The target is a putative homing endonuclease from a viral metagenome, and the stretch shown may be only one domain of it: MEDNDFNSWLAGFWEGEGCISKRKNGTGYVVRISQSLCPGRNVEEMMKKIKNIFGGNITEMKYEKYKTSLLWSIGNRRDVLKFIDTIYLYCQFRNKQLAEALIHYKKYSKYNVYPKRKKEKKIICKDMSNVWEYIRQLIYA

The starting binder is a nanobody, with residues numbered straight along the chain: QVQLVESGGALVQPGGSLRLSCAASGFIFSLYTMRWYRQAPGKEREWVAGMSGPFGRTSYEDSVKGRFTISRDDARNTVYLQMNSLKPEDTAVYYCNVYEEENYWGQGTQVTVSS

Predicted structure:
Amino acid sequence: MEDNDFNSWLAGFWEGEGCISKRKNGTGYVVRISQSLCPGRNVEEMMKKIKNIFGGNITEMKYEKYKTSLLWSIGNRRDVLKFIDTIYLYCQFRNKQLAEALIHYKKYSKYNVYPKRKKEKKIICKDMSNVWEYIRQLIYA
Amino acid sequence: QVQLVESGGALVQPGGSLRLSCAASGFIFSLYTMRWYRQAPGKEREWVAGMSGPFGRTSYEDSVKGRFTISRDDARNTVYLQMNSLKPEDTAVYYCNVYEEENYWGQGTQVTVSS
């Protein structure tokens, strides 16, 4: 599968099966995808592929009366921004929810909160009109 | 209220160039993916190109790759389609599109490529 094909598929998959929500304490956003395990489907492989690309955690959801489901989630600023960057072009219906997260993280970029990774040197955004390019450089530099 | 107004359509010869514009209002332009579609007579509307607001990512339909370039000017709330090496099969009404809780379309601008 070509990278563009995968990203387009992932956007549709997330729009149908996923969510993005603001943390109750207001500090950021969490992206989730949930899928029931079904015989003959590669749900585990699919979730592992998503985790390998974007990080995060896969949690097994078991209930006495219900099928087992897998939940993939990310809540780290860098991981959430990378996910949004990957799917935003291809999303048809839920751009408003993604935009709310982007507005939140754009607001805080001028306070040096985004470059908090210990392995990276400080990255300074020199032009606030180009904050999106600054964030992209942070994610992929 | 969302409004999209296309302009720049014209009659051109094969191999020619043309730049389309779409002026947008009624939404926060810089946060939205803008798209161009086209519709030839008797055919379904087809996607041509798209450009995200955040991060500036672009994508193109295979038949226009290398010939068409989508760009945007967020200060002017305008998206552009630069069309080079035009062919008769590019003849269509070109539409600007945005999804803001629902799809919005402009009225279209006619591009005709003929010898």

Every structure, contact and binding outcome described here comes from computer prediction; none has been measured in the laboratory.

### T33Y/R57Q

The starting design is the first reference. T33 sits in CDR1 and R57 in CDR2, two of the three loops a nanobody normally uses to grip its target. T33Y swaps a small polar residue for a large aromatic one, while R57Q removes a positive charge but keeps a polar side chain. What T33 and R57 touch is unknown, because the model does not place the reference on the target with confidence.

The mutant is less likely to bind, by the model, so the reference stays. Its placement is no clearer, and no contacts explain the drop.

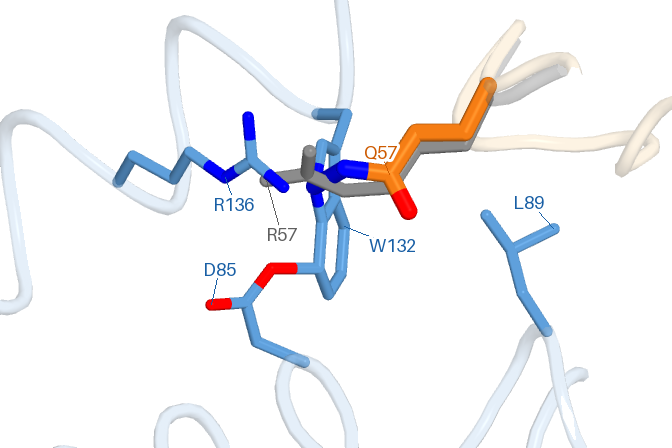
R57Q with the old side chain in gray, the new one in orange and the target's D85, L89, W132 and R136 in blue, the old binder being laid onto the new pose. Dashes in these pictures mark polar contacts in a single prediction; the text follows the consensus of the predictions, so the two can differ.

### L31M/P54N

L31M, in CDR1, exchanges one greasy side chain for a more flexible one. P54N, in CDR2, replaces a rigid, nonpolar ring with a polar amide. The reference still has no trustworthy placement, so the old contacts cannot be read.

Predicted affinity decreases, and the reference is kept. The new residues have no dependable contacts either. Asparagine gives up proline's stiffness and greasy surface, which may matter, but the two edits cannot be separated.

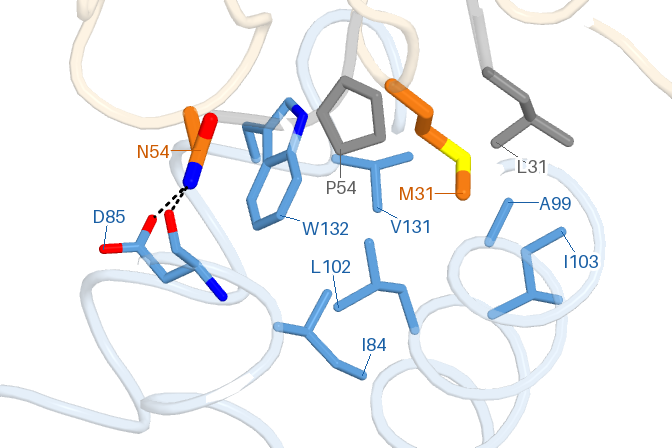
L31M and P54N, with the target's I84, D85, A99, L102, I103, V131 and W132 drawn.

### Y32V/F55Y/S59T/Y99D

This mutant changes all three loops. In CDR1, Y32V trades an aromatic ring for a small greasy side chain. In CDR2, F55Y adds a hydroxyl to a ring and S59T adds a methyl. In CDR3, Y99D replaces an aromatic with a negative charge. The old contacts of all four remain unknown.

The model predicts that the set diminishes binding, and nothing is carried forward. With no reliable pose before or after, the result cannot be pinned on any one of the four.

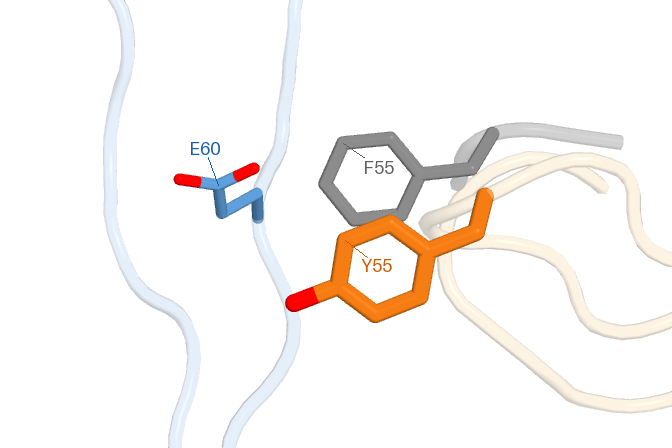
F55Y, with the target's E60 drawn and the old binder laid onto the new pose.

### R35I/F55D

R35I, in CDR1, turns a long, positively charged side chain into a greasy one. F55D, in CDR2, does nearly the reverse, putting a negative charge where an aromatic ring was. Neither original residue has a contact that can be trusted yet.

By the model, this mutant is less likely to bind than the reference, which stands. The contacts are still unresolved. Both edits overturn the character of their positions, so either could be responsible.

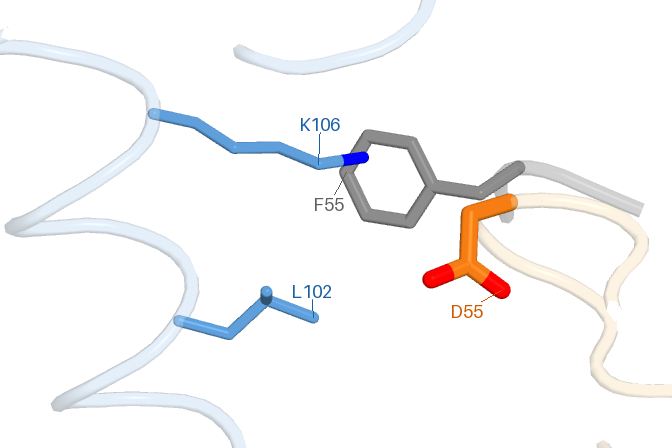
F55D, with the target's L102 and K106 drawn and the old binder laid onto the new pose.

### L31V/Y32R/S59M/Y99V

In CDR1, L31V trims a greasy side chain and Y32R replaces an aromatic with a positive charge. In CDR2, S59M puts a long, greasy residue in place of a small polar one. In CDR3, Y99V removes a ring. As before, the reference offers no readable contacts.

The combination is predicted to diminish binding, so the starting design remains the reference. No confident placement emerges, and the cause stays open.

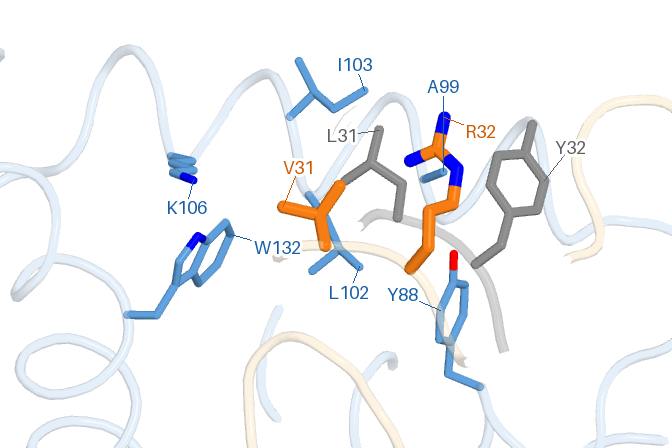
L31V and Y32R, with the target's Y88, A99, L102, I103, K106 and W132 drawn.

### T58S

This is a single edit in CDR2. Threonine and serine both carry a hydroxyl, but serine lacks threonine's methyl group. What T58 touches in the reference is unknown.

The model predicts that T58S boosts binding, and the mutant becomes the new reference. The pose is now clear enough to read, with S58 lightly touching the target's L89. That slight contact hardly accounts for the gain by itself; the smaller side chain may simply ease the fit of the loop. Since nothing else changed, the predicted improvement belongs to this edit.

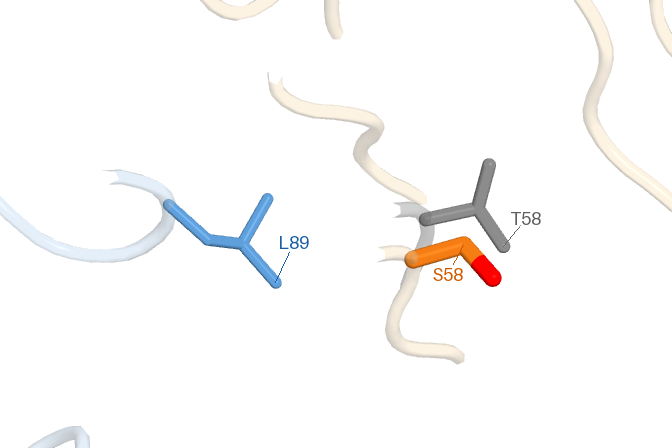
T58S, with the target's L89 drawn.

### S52T

S52, also in CDR2, packs against the target's L89 in the reference, which now carries S58. S52T keeps the hydroxyl and adds a methyl, the opposite of the previous edit in chemical terms.

Predicted affinity decreases sharply, and S52 is retained. The confident pose disappears, so T52 has no contacts to report. A likely reason is size: the space beside L89 may have little room for an extra methyl.

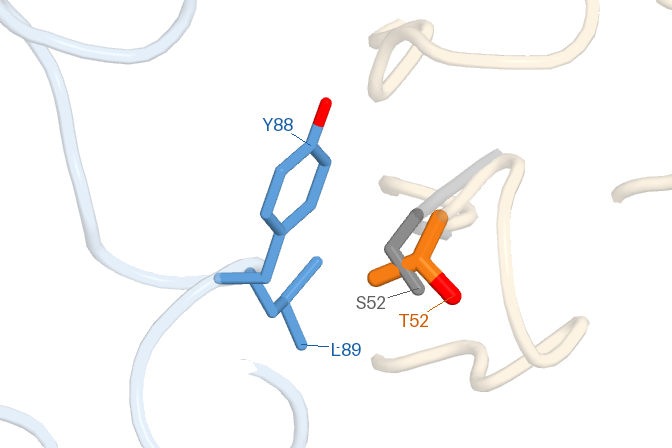
S52T, with the target's Y88 and L89 drawn.

### P54V/E101S

P54, in CDR2, rests against the target's Y88, L102 and W132, a largely greasy patch. E101, in CDR3, forms a salt bridge with K96. P54V keeps a nonpolar side chain but loses the ring, while E101S removes the negative charge.

The mutant is much less likely to bind, by the model, and the reference is unchanged. Its placement is lost, along with any view of V54 and S101. Giving up the charge opposite K96 probably hurts, though P54V may share the blame.

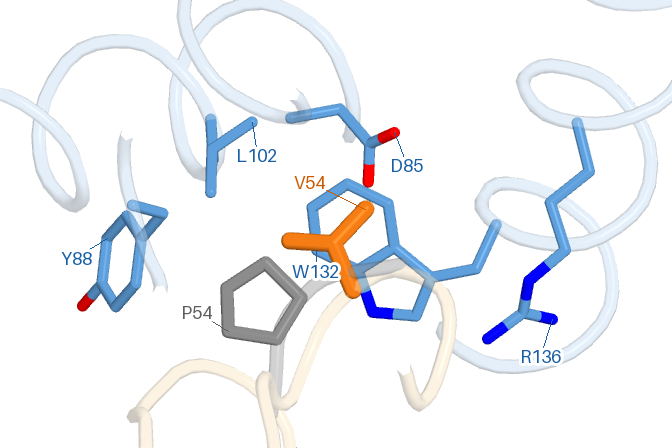
P54V, with the target's D85, Y88, L102, W132 and R136 drawn.

### R35E/S52N/F55M/Y99A

R35, in CDR1, hydrogen-bonds through its side chain to the backbone of the target's L89 and C91. In CDR2, S52 packs on L89, and F55 lies against I84, D85, L102, I135 and R136. In CDR3, Y99 packs on Q92 and F93. R35E reverses a charge, S52N enlarges a small residue, F55M swaps a ring for a flexible chain, and Y99A cuts a side chain back to a methyl.

A large predicted loss of binding follows, and none of the four edits is kept. No confident contacts survive. Glutamate is shorter than arginine and oppositely charged, so it is probably a poor stand-in at position 35, but the other three edits could contribute too.

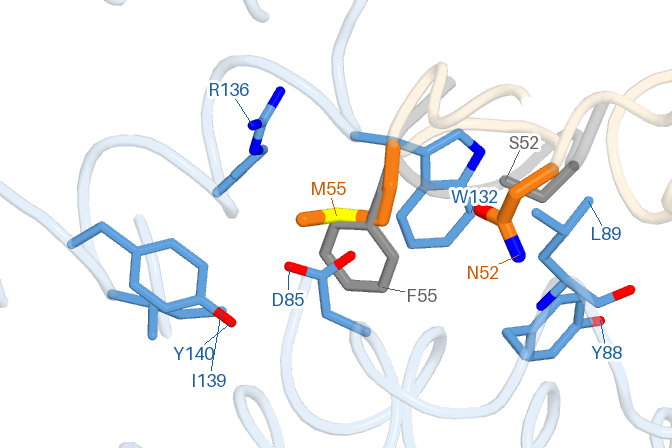
F55M and S52N, with the target's D85, Y88, L89, W132, R136, I139 and Y140 drawn and the variant laid onto the earlier design's pose.

### L31Y/R57L/E100W/E101D

L31, in CDR1, makes a hydrogen bond to Y88 through its own backbone. R57, in CDR2, forms a salt bridge with the target's D85 and packs on L89, although it also lies near R136, which has the same charge. E100 and E101, in CDR3, both pair with K96. L31Y adds an aromatic ring, R57L and E100W remove charges, and E101D keeps the charge on a shorter side chain.

Predicted affinity falls steeply, leaving the reference in place. The pose is no longer reliable. Leucine cannot pair with D85 as arginine does, which offers one plausible reason among several.

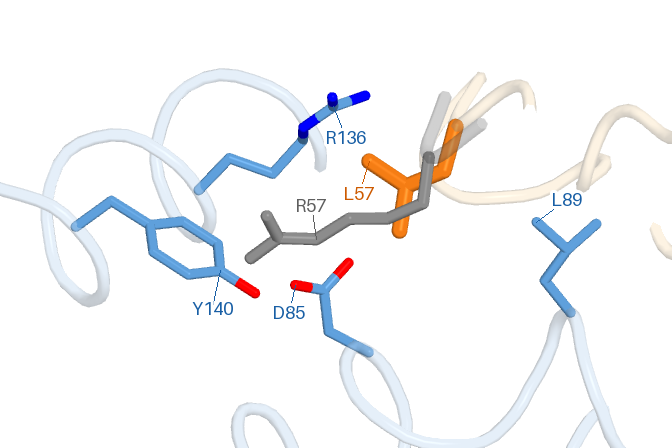
R57L, with the target's D85, L89, R136 and Y140 drawn.

### Y99Q/E100Y

Both edits fall in CDR3. Y99 packs on the target's Q92 and F93, and E100 has its salt bridge with K96. Y99Q replaces an aromatic ring with a flexible, polar amide. E100Y gives up a negative charge for a ring.

By the model, this mutant is more likely to bind, and both edits enter the reference alongside S58. Q99 still packs on Q92 and F93, while Y100 makes only slight contact with K96. Elsewhere, the binder's L31 now packs on I103 and Y32 on N95, though F55 no longer packs on I84. The contacts in CDR1 may help offset the lost salt bridge, but the pair leaves each edit's share unknown.

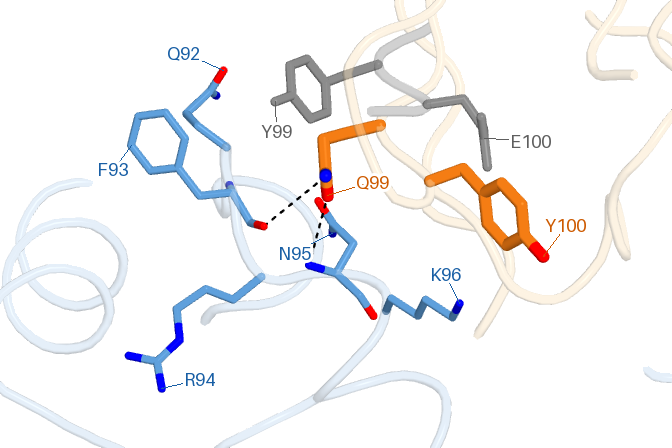
Y99Q and E100Y, with the target's Q92, F93, R94, N95 and K96 drawn.

### N103D

N103, near the end of CDR3, lightly touches the target's Q92. N103D is almost the same size but exchanges a neutral amide for a negative charge.

The edit is predicted to diminish binding, so N103 stays. D103 has no steady contact with the target. A charge may be less welcome than an amide beside the neutral Q92, and as a lone edit this one carries the whole predicted loss.

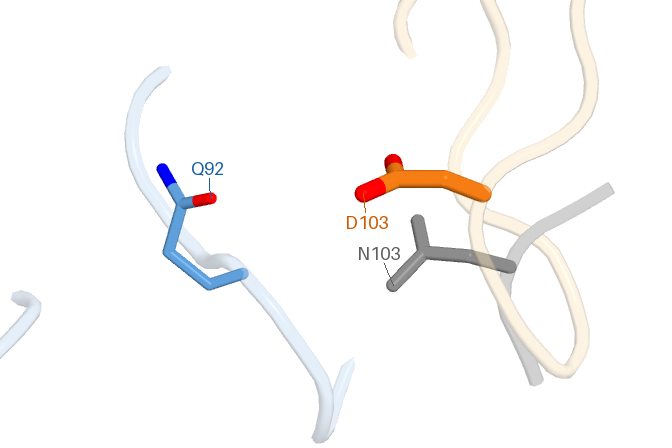
N103D, with the target's Q92 drawn.

### S58T/Q99Y

Here two positions return to their starting residues, while Y100 remains. S58, in CDR2, lightly touches L89, and Q99, in CDR3, packs on Q92 and F93. S58T restores a methyl, and Q99Y restores a ring.

The model gives this mutant a far lower chance of binding, and the reference keeps S58 and Q99. Oddly, T58 and Y99 meet the same target residues as before, and F55 even gains packing on W132. The contacts therefore do not explain the size of the drop, nor do they show which reversal matters more.

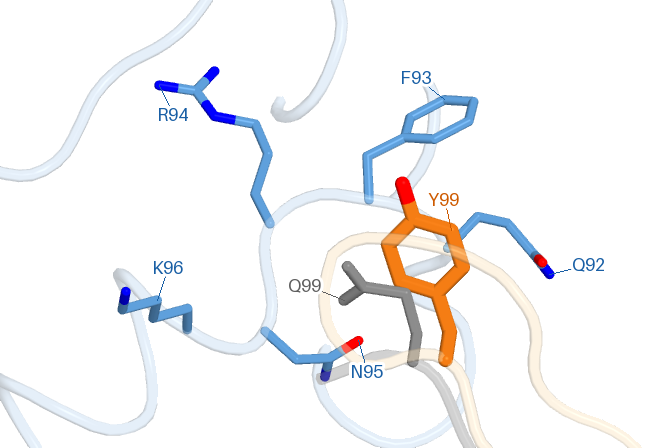
Q99Y, with the target's Q92, F93, R94, N95 and K96 drawn.

### T33W/G50F

T33, in CDR1, is in light contact with the target's Y88, L89 and N95. G50, in CDR2, just reaches L89. Both edits bring in large aromatics: T33W replaces a small polar residue, and G50F replaces the smallest residue of all.

Binding is predicted to suffer badly, so neither edit is adopted. The confident pose is gone. Bulk is the likely problem, since both residues sit close to the target, but the edits were not tested apart.

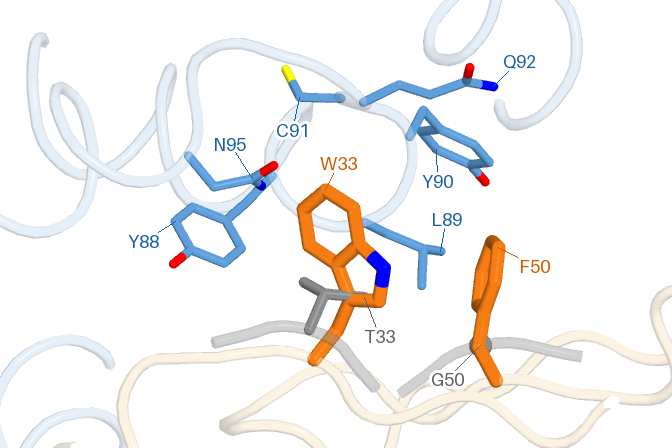
T33W and G50F, with the target's Y88, L89, Y90, C91, Q92 and N95 drawn.

### S30G/G53L/Y100E/N103Q

S30, in CDR1, and G53, in CDR2, both lightly touch the target's W132. In CDR3, Y100 grazes K96 and N103 grazes Q92. S30G strips off a side chain, G53L adds a greasy one, Y100E brings back the starting glutamate, and N103Q lengthens the side chain while keeping its amide.

Predicted affinity increases, and all four edits join S58 and Q99 in the reference. E100 regains a salt bridge with K96, and the side chain of Q103 hydrogen-bonds to the backbone of Q92. L31 adds packing on A99 and L102, and T33 gains a hydrogen bond to the backbone of Y88. G30 and L53 have no steady contact. The extra reach of glutamine probably helps at 103, but the gain belongs to the group.

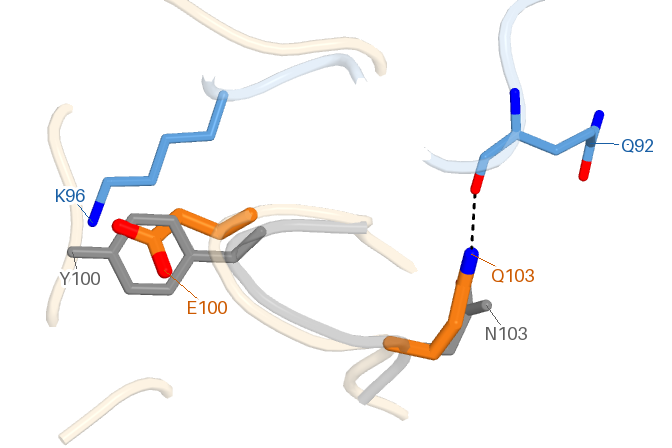
Y100E and N103Q, with the target's Q92 and K96 drawn.

### F55S/R57K

Both positions are in CDR2. F55 packs on the target's I84, D85, Y88, L102 and R136, while R57 packs on D85 and forms a salt bridge with it. F55S replaces a broad aromatic with a small polar residue. R57K keeps the positive charge on a differently shaped side chain.

This mutant is much less likely to bind, by the model, and the reference holds. No contacts can be read with confidence. Serine is probably too small to cover the surface that phenylalanine covers, though the effect of R57K is not isolated.

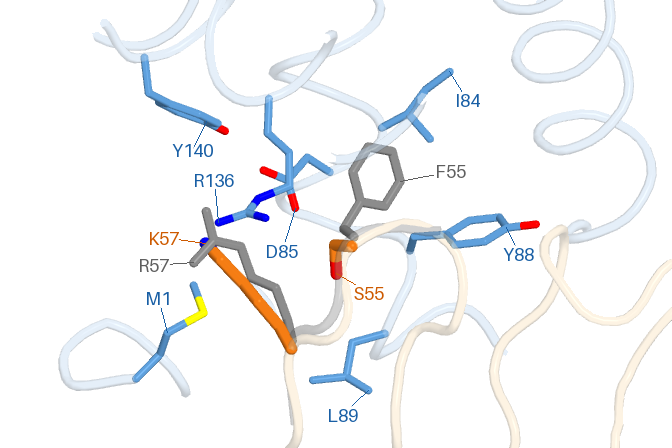
F55S and R57K, with the target's M1, I84, D85, Y88, L89, R136 and Y140 drawn and the variant laid onto the earlier design's pose.

### R35F

R35, in CDR1, reaches the backbone of the target's L89 and C91 with side-chain hydrogen bonds. R35F replaces that long, charged group with an aromatic ring.

Predicted affinity drops sharply, and R35 remains. F35 packs on L89 but loses both hydrogen bonds, which phenylalanine's side chain cannot form. Nearby, T33 swaps its hydrogen bond to the backbone of Y88 for packing, S52 no longer packs on L89, and Q99 no longer packs on F93. R57 gains a hydrogen bond to the backbone of D85, evidently too little to compensate.

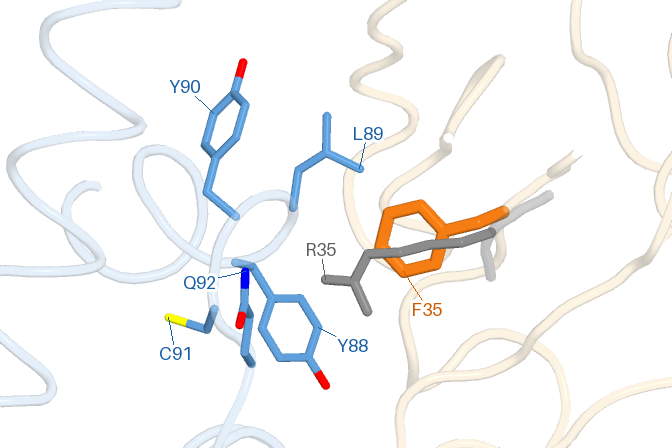
R35F, with the target's Y88, L89, Y90, C91 and Q92 drawn.

### The final design

The best design is therefore the last reference, which differs from the start by S30G, G53L, T58S, Y99Q and N103Q. It is far more likely to bind than the starting design, by the model, though confidence in its interface is only moderate: QVQLVESGGALVQPGGSLRLSCAASGFIFGLYTMRWYRQAPGKEREWVAGMSLPFGRSSYEDSVKGRFTISRDDARNTVYLQMNSLKPEDTAVYYCNVQEEEQYWGQGTQVTVSS

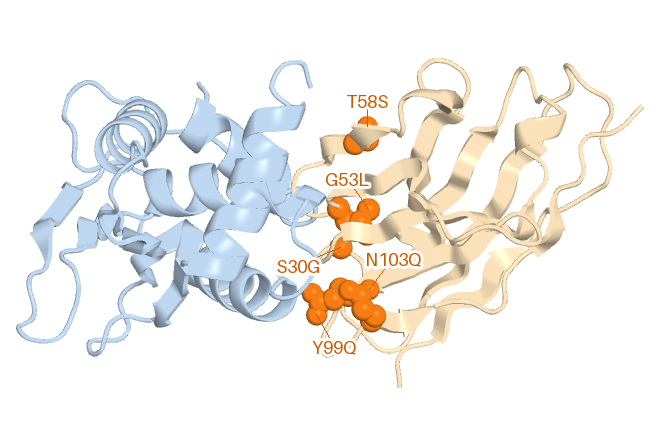
The whole final complex, with the target in pale blue, the binder in pale orange and the side chains that differ from the start shown as orange spheres.

### What this target wants from a binder

The predictions favor a binder that covers a greasy helical surface and matches the charges and exposed backbone around it.

In CDR1, keep R35: its side chain hydrogen-bonds to the backbone of L89 and C91, and phenylalanine alone costs much of the predicted binding. Keep T33 small and polar; both larger aromatics appeared in losing pairs. L31 and Y32 pack on the helix around A99, and none of their replacements helped, though none was tested alone.

In CDR2, small residues suit the area near L89. Serine is favored at 52, where adding a methyl is costly, and at 58, where removing one helps. F55 and P54 supply nonpolar surface around Y88 and L102, and R57 supplies a positive charge for D85. Every replacement at these three positions came in a losing combination, so keeping them is the safer choice, not a proven need.

In CDR3, acids at 100 and 101 can pair with K96. The case for 100 is less certain, because tyrosine there was once part of an improved pair. At 99, glutamine is favored over tyrosine, although only in combinations. At 103, a neutral amide suits Q92: glutamine came with a group gain, while aspartate alone was predicted to weaken binding.

Above all, avoid extra bulk near L89, and avoid giving up the partners of D85 and K96 without something to replace them.